An aspartate on a helix of the target, a TetR family transcriptional regulator from Actinomycetes, gave this site its character: a negative charge with a hydrophobic patch to one side and basic residues to the other.

The target sequence was: MSAVGPSTKRYPKGEAKRQEILSAALTVLERDGEAGASMRVIAKEAGISLAGLMHYFPTRDVLLTEIQRDADAKVEELYGNSIAEIDPGELLAQAMLDKARKPGSGTVYLSLAAAAAVDPAHPAGVYLRDRYEKIRALIADYVRNRQADARVPAHVDPDFVATALIAAADGIQIQWMSDPSIDMGAHMRRVWERLLT

Our starting nanobody was: QVQLQESGGGLVQAGGSLRLSCAASGYLFIMRAMGWYRQAPGKEREFVAAIKSSGSTKYADSVKGRFTISRDNAKNTVYLQMNSLKPEDTAVYYCAAKSLFDSGDMSYWGQGTQVTVSS

Folding the sequences together gives this model.
Amino acid sequence: MSAVGPSTKRYPKGEAKRQEILSAALTVLERDGEAGASMRVIAKEAGISLAGLMHYFPTRDVLLTEIQRDADAKVEELYGNSIAEIDPGELLAQAMLDKARKPGSGTVYLSLAAAAAVDPAHPAGVYLRDRYEKIRALIADYVRNRQADARVPAHVDPDFVATALIAAADGIQIQWMSDPSIDMGAHMRRVWERLLT
Amino acid sequence: QVQLQESGGGLVQAGGSLRLSCAASGYLFIMRAMGWYRQAPGKEREFVAAIKSSGSTKYADSVKGRFTISRDNAKNTVYLQMNSLKPEDTAVYYCAAKSLFDSGDMSYWGQGTQVTVSS
Repeated sequence: MSAVGPSTKRYPKGEAKRQEILSAALTVLERDGEAGASMRVIAKEAGISLAGLMHYFPTRDVLLTEIQRDADAKVEELYGNSIAEIDPGELLAQAMLDKARKPGSGTVYLSLAAAAAVDPAHPAGVYLRDRYEKIRALIADYVRNRQADARVPAHVDPDFVATALIAAADGIQIQWMSDPSIDMGAHMRRVWERLLT
Repeated sequence: QVQLQESGGGLVQAGGSLRLSCAASGYLFIMRAMGWYRQAPGKEREFVAAIKSSGSTKYADSVKGRFTISRDNAKNTVYLQMNSLKPEDTAVYYCAAKSLFDSGDMSYWGQGTQVTVSS
């Protein structure tokens, strides 16, 4: 049952199939978890051969990287620069709570981040580095604007806050994956508050 | 936690009107696509209407021209104006909200409000 489509954009034929495959991969991830989301299972879900799937995504690492890239592109298309005006601590807290409702697919970002950290050749490496830089810039700019308004003390280092907030989000999510009783939202809000004093 | 609470249901004569409200709390309402679904006894839940963060709307064919979805971002509230009601509109109506960063189905659901249209 689908309530709202994320986009009304028309795609070229090859891009339409690419999007169908990404959707199938997300379905498999949510149903079977990351361990059960093999290229063969995803191809079956998408109604194509393994060779057909590999034409679009040569390896599983490439496919997972493109899932993250596509998710980010959809957020950017839907929200554009509006996201920069939202309180970063609240945004991250709500994003983490949303991901917690879909744990099968919600681990993709962290598994890519861990894999890219230990393998310089991983397909996600450059993408994740650029993604971190973009998110840090958004948070730091938000902090600088609140310093200009005298809502955040001038001694607070915006670049440090940005790095620390992202690190807290990643670390809290890792702990939550093994202990779901952790209140990720409350912890994120408290970290954010303390970073701004 | 995201919480959704419907109100405004009730008993109405065929041809009448009702306005349903859905109050949202605990999350970034302005960024979320919101929708209304309904479930009649013995039937599967079905799509009624949706509204994107942009204000763009979509309707099931069975309600087009009769129902209007709207949102008030300042009040974190979604409305469903239901006009020219028919007995087949009788159902429990659910408010729903989409995840911020996931594509696909609605992630959050209200408890529902009963609408009964008498002939």

The structures and binding outcomes here all came from computer prediction, with nothing measured. Residues were numbered sequentially along each chain, without an antibody scheme.

That aspartate was D98. At the start, the nanobody's R32 made a salt bridge to it and Y108 a hydrogen bond. Its L28 and M31 in CDR1, with F101 in CDR3, covered the patch around target L91. Each mutant was made from the best design so far, which we will call the template.

## Mutant 1

A33→G + D102→S came out behind in the prediction. In CDR3, D102 had rested against target K102, while A33 in CDR1 had no steady partner. Removing an acid beside a lysine may have hurt, but the mutant could not be placed reliably.

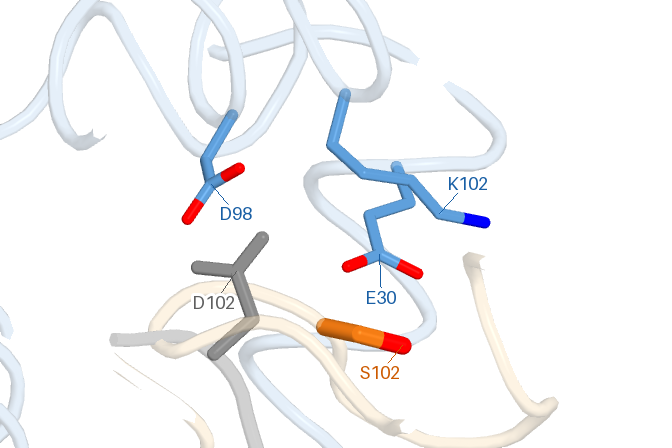
D102→S near target E30, D98 and K102, with the old side chain gray, the new one orange and target residues blue. Here and below, any dashes link polar atoms that lie close in one sampled model; the text counts only contacts that most of the models share.

## Mutant 2

R32→K + S103→G fell behind the template, with no dependable pose. R32 had paired with target D98, whereas S103 in CDR3 only grazed target K74. Lysine keeps the charge but lacks arginine's reach and forked hydrogen bonding, which perhaps mattered here.

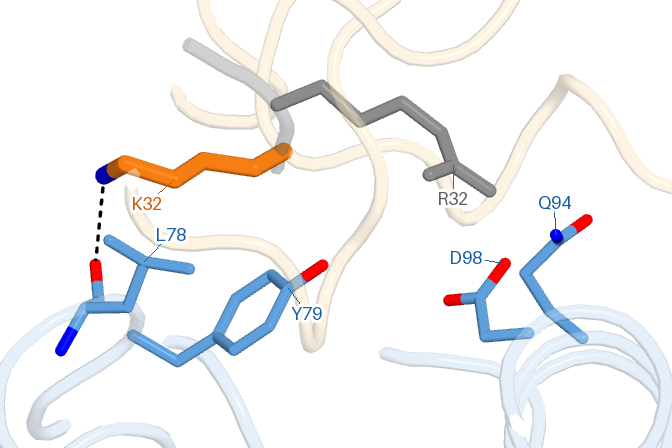
R32→K near target Y79, Q94 and D98.

## Mutant 3

The prediction put K98→E + S99→R behind. In CDR3, K98 had brushed target V4, and S99 had sat against target D98. Arginine beside an aspartate sounds attractive, but there may have been no room, and the new glutamate was another suspect. The pose was too uncertain to tell.

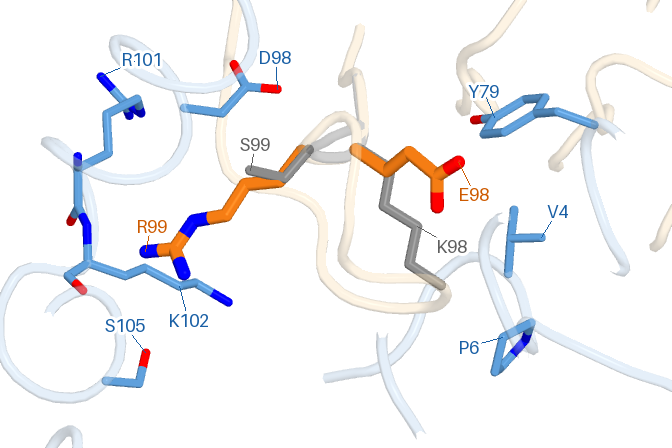
K98→E + S99→R, overlaid near target V4, D98, R101 and K102.

## Mutant 4

With L28→D + S99→Y, the nanobody came out behind. L28 had lain against target I86, E90 and L91, an unwelcoming setting for an acid, and tyrosine might have crowded target D98. Without a trustworthy pose, both remained inferences.

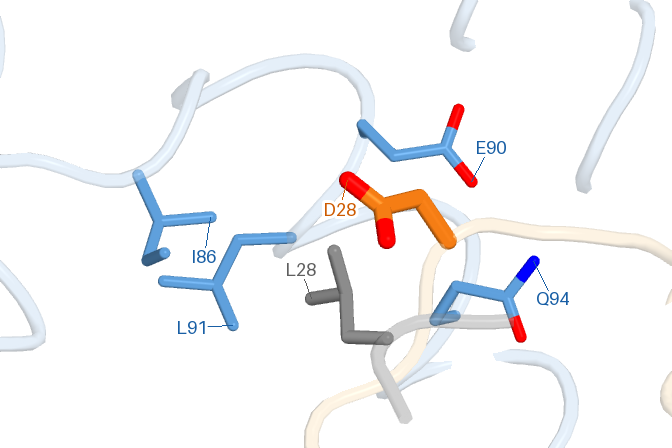
L28→D, overlaid near target I86, E90, L91 and Q94.

## Mutant 5

R32→K + K52→I landed behind in the prediction, again without a settled pose. K52 in CDR2 had no lasting contact, so suspicion fell on R32 and its salt bridge to target D98, though the lysine was never tried alone.

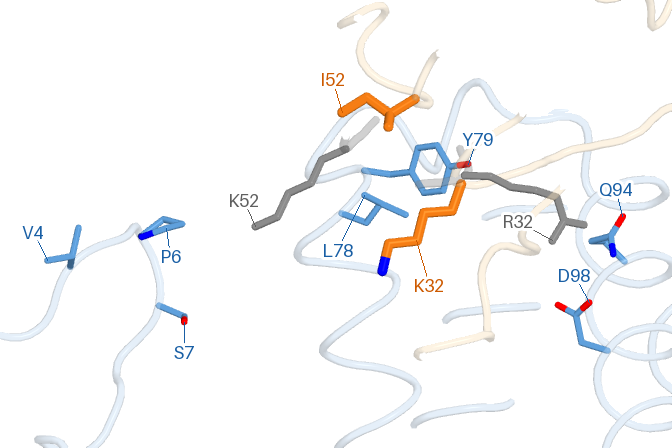
R32→K + K52→I, with target V4, P6, Y79 and D98.

## Mutant 6

I30→K + S99→G came out ahead and became the template. Position 30 in CDR1, previously without a partner, now just reached target I86, while glycine kept only a faint touch on target D98.

Elsewhere, the nanobody's D105 gained a backbone hydrogen bond to target K102, as Y27 left target Q94 and L28 left target E90. Glycine may have let CDR3 relax, but neither change could claim the credit.

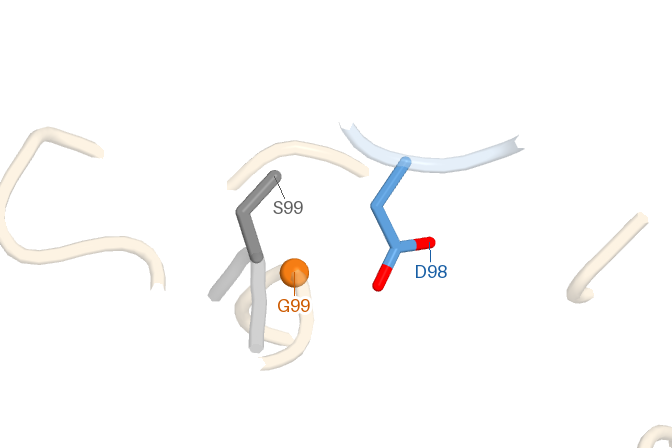
S99→G beside target D98.

## Mutant 7

Y27→N + K30→I + D105→Y finished far behind in the prediction. Y27 in CDR1 had leaned on target E90, K30 had skimmed target I86, and D105 had bonded through backbone to target K102. Losing a ring, or an acid near that lysine, could have been costly, but no reliable pose emerged.

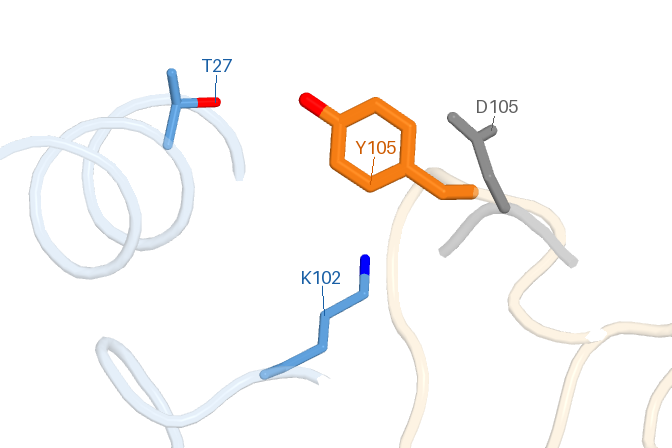
D105→Y near target T27 and K102.

## Mutant 8

The prediction placed F101→L + S107→I ahead, and both were carried forward. Leucine kept the ring's contacts with target V75, Y79, L91 and A95, but not I83. Isoleucine, further along CDR3, preserved serine's backbone hydrogen bond to target R101 and added packing against target D98, R101 and K102.

The pose shifted, and the nanobody's D102 and D105 lost their hold on that lysine. Long charged side chains have greasy stems, which plausibly suited isoleucine.

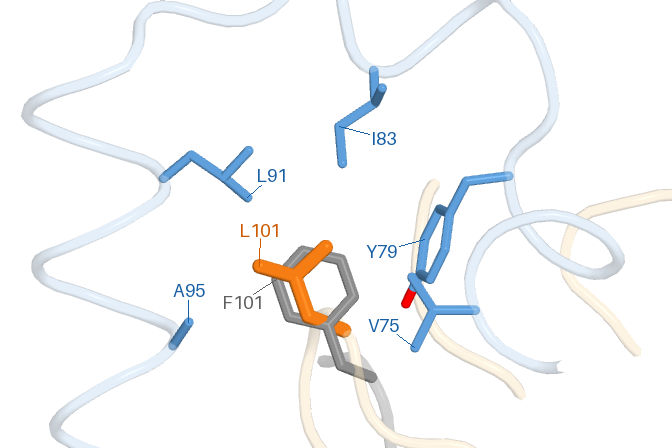
F101→L among target V75, Y79, I83, L91 and A95.

## Mutant 9

G99→S + L101→F moved ahead in the prediction, giving the next template. Serine again pressed on target D98. Phenylalanine kept target V75 and Y79, trading L91 and A95 for I83. The nanobody's R32 also gained a hydrogen bond to target Q94, and L100 reached target A95.

Notice that both changes restored starting residues. Only I30→K + S107→I remained, so that pair accounted for the advance over the start.

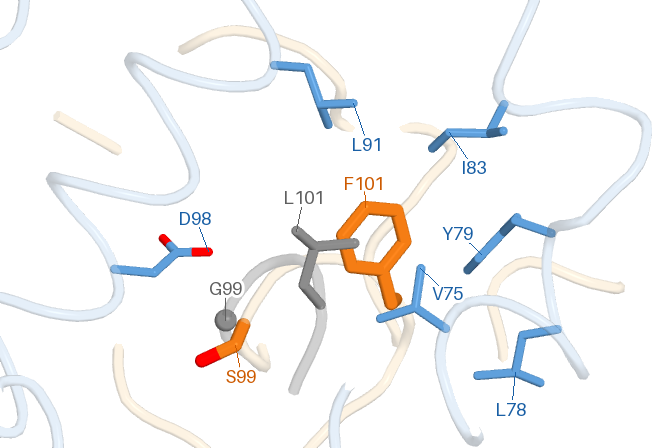
G99→S + L101→F, overlaid near target V75, Y79, I83 and D98.

## Mutant 10

D102→F + G104→L came out far behind. Position 102 exchanged light contact with target L78 and Y79 for packing on A71, while position 104 lost its slight touch on target K102. Hydrogen bonds from the nanobody's R32 to target Q94 and from S53 to target Y79 disappeared. Other contacts formed, but two bulky groups may have distorted CDR3.

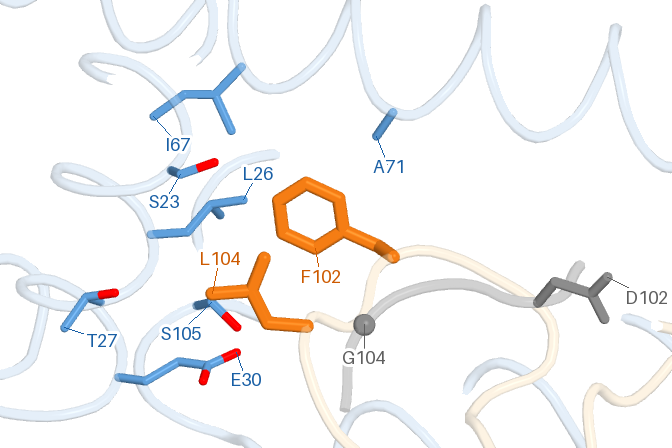
D102→F + G104→L, overlaid near target L26, E30, I67 and A71.

## Mutant 11

L28→T + K98→A + G104→T came out ahead and took over as the template. Threonine 28 kept target Q94 but gave up I86 and L91. Position 98 still had no steady partner, and position 104 no longer grazed target K102.

The benefit may have come from a shift in pose. The nanobody's L100 gained a backbone hydrogen bond to target Y79 and packing on D98, and F101 reached target A95, although M31, R32 and S53 each lost a hydrogen bond. Mutant 10 had shown similar exchanges, so contacts alone did not explain this result.

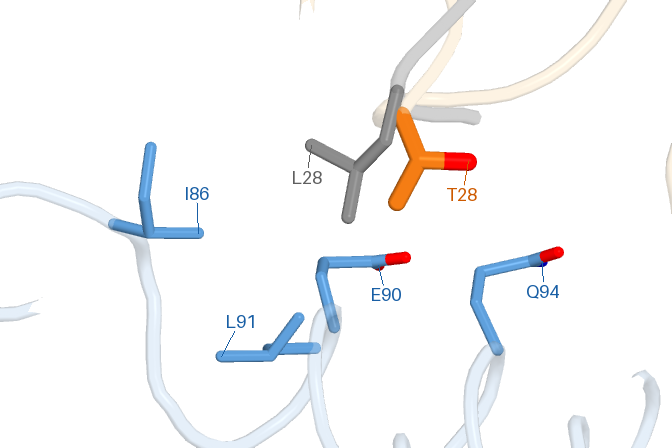
L28→T near target I86, E90, L91 and Q94.

## Mutant 12

The prediction left K58→V + L100→F + D102→L far behind. Valine in CDR2 newly brushed target P6 and T8. Phenylalanine 100 reached target L91 but lost the backbone bond to Y79, and position 102 moved from target L78 to L26 and S105. As the pose shifted, the nanobody's Y27 came off target I86 and D87. The added packing apparently did not repay those losses.

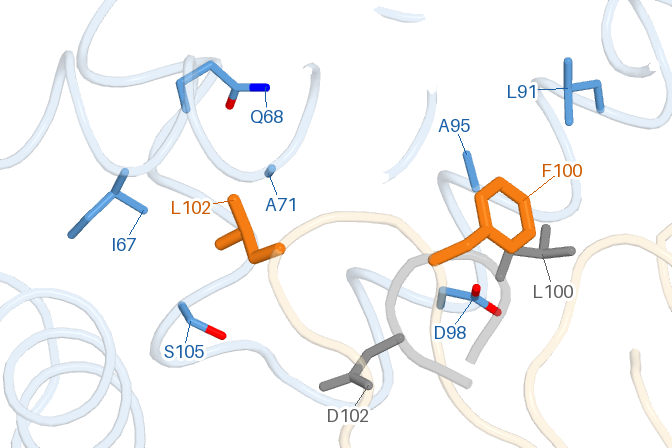
L100→F + D102→L, with target A71, L91, A95, D98 and S105.

## Mutant 13

Y27→M + K58→Y ended up behind. Y27 had covered target I86, D87 and E90 and hydrogen bonded to the D87 backbone, whereas methionine merely skimmed target E90 and Q94. Position 58 had no steady contact either way, so the lost ring and hydroxyl seemed the likelier cause.

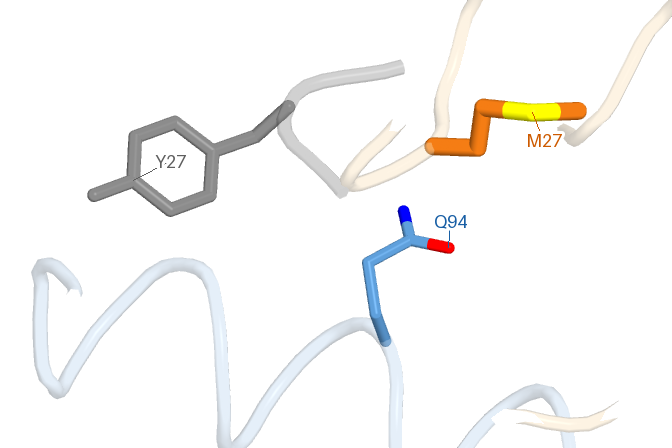
Y27→M, overlaid beside target Q94.

## Mutant 14

M31→F + A33→S fell behind in the prediction. Methionine had nestled among target Y79, I86 and L91. Phenylalanine packed only on I86, though it made a backbone hydrogen bond to Y79. Position 33 stayed out of contact, suggesting that a flexible chain fitted this patch better than a rigid ring.

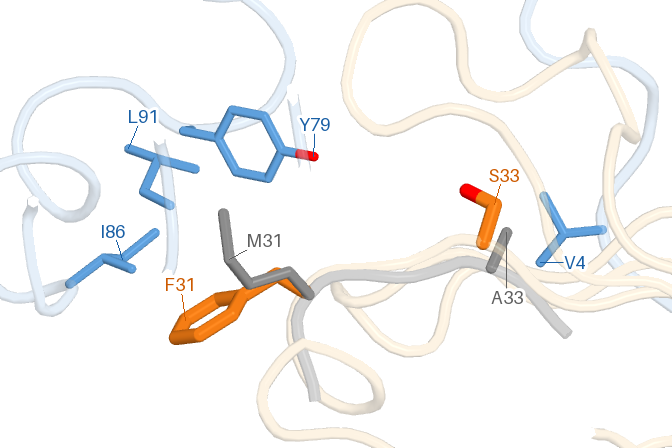
M31→F + A33→S near target V4, Y79, I86 and L91.

## Mutant 15

With Y27→R + F101→Y, the mutant came out behind. Arginine retained only target E90 from tyrosine's partners. At 101, the ring kept target D98 and K99 but left V75 and A95, and neighbouring L100 stopped packing on target D98. A hydroxyl may have been unwelcome near the hydrophobic patch, though either change could have been responsible.

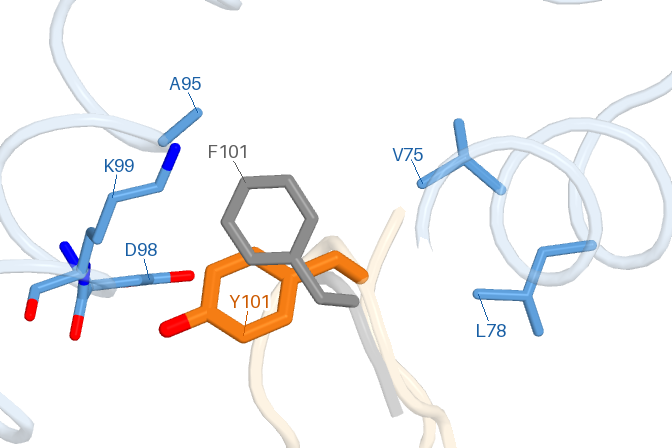
F101→Y among target V75, L78, A95, D98 and K99.

## Mutant 16

T104→L + M106→F came out about level in the prediction, and the template stayed. Neither CDR3 position had a steady target contact before or after, which probably explained their tolerance of larger side chains.

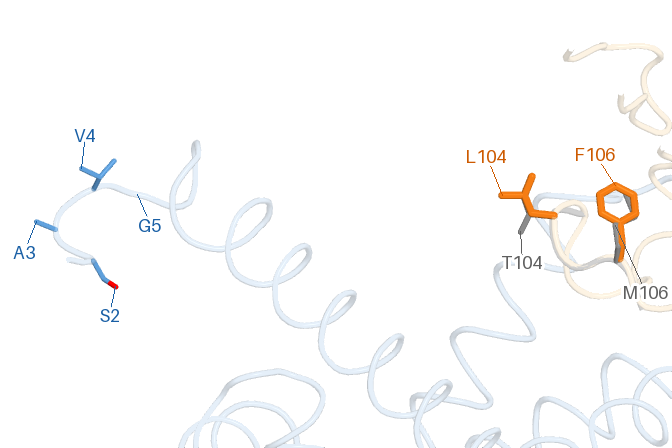
T104→L + M106→F, with target S2, A3, V4 and G5.

## Mutant 17

The prediction put R32→Y + L100→I behind. Position 32 traded its salt bridge with target D98 for packing on L91. Position 100 lost its backbone bonds to target Y79 and D98 and lay against V75, Y79 and I83. The nanobody took a different pose, perhaps because two links to the aspartate went together.

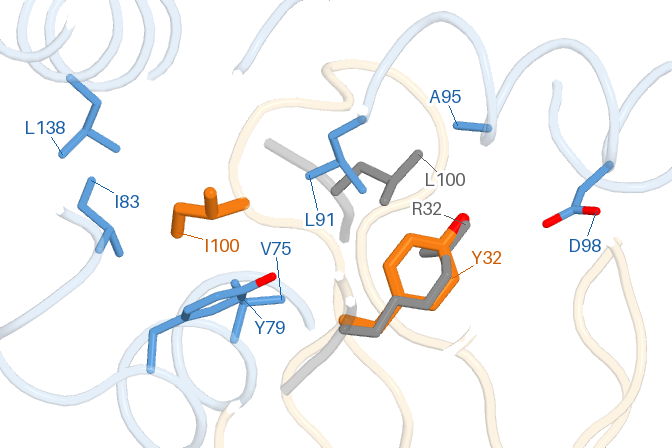
R32→Y + L100→I, overlaid near target V75, Y79, L91 and D98.

## What the target asked for

The best design overall was mutant 11: QVQLQESGGGLVQAGGSLRLSCAASGYTFKMRAMGWYRQAPGKEREFVAAIKSSGSTKYADSVKGRFTISRDNAKNTVYLQMNSLKPEDTAVYYCAAASLFDSTDMIYWGQGTQVTVSS

It carried L28→T + I30→K + K98→A + G104→T + S107→I and came out far ahead of the start, with a confidently predicted interface.

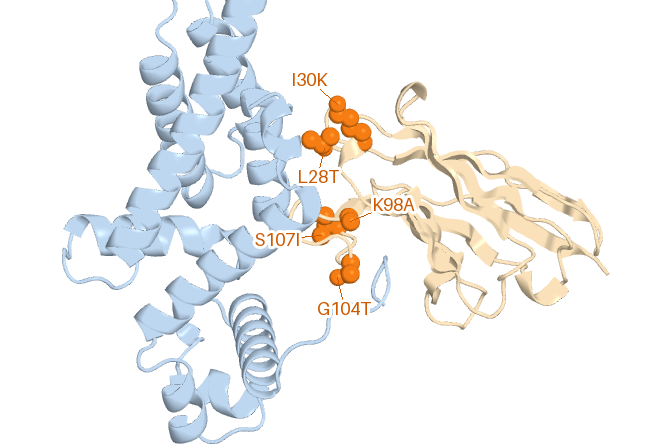
The final complex, with the target pale blue, the nanobody pale orange and side chains that differ from the start as orange spheres.

So what should you take away? Changes always came in groups, so each preference was an inference. The predictions favored surrounding target D98, with arginine at nanobody position 32 for the salt bridge, leucine at 100 for packing and backbone bonding, and the never-varied Y108 for a hydrogen bond. Nearby, they favored isoleucine at 107, while D105 formed a salt bridge with target K102.

Over the hydrophobic patch, they favored flexible methionine at 31 and a nonpolar side chain at 101, phenylalanine in the best design. At its edge, tyrosine at 27 both packed and hydrogen bonded to the target's loop.

They disfavored mutants that replaced the nanobody's Y27, R32, L100 or D102, put an acid at 28, or put a large residue at 99. Extra bulk passed without predicted cost at 104 and 106, where it had no steady contact with the target.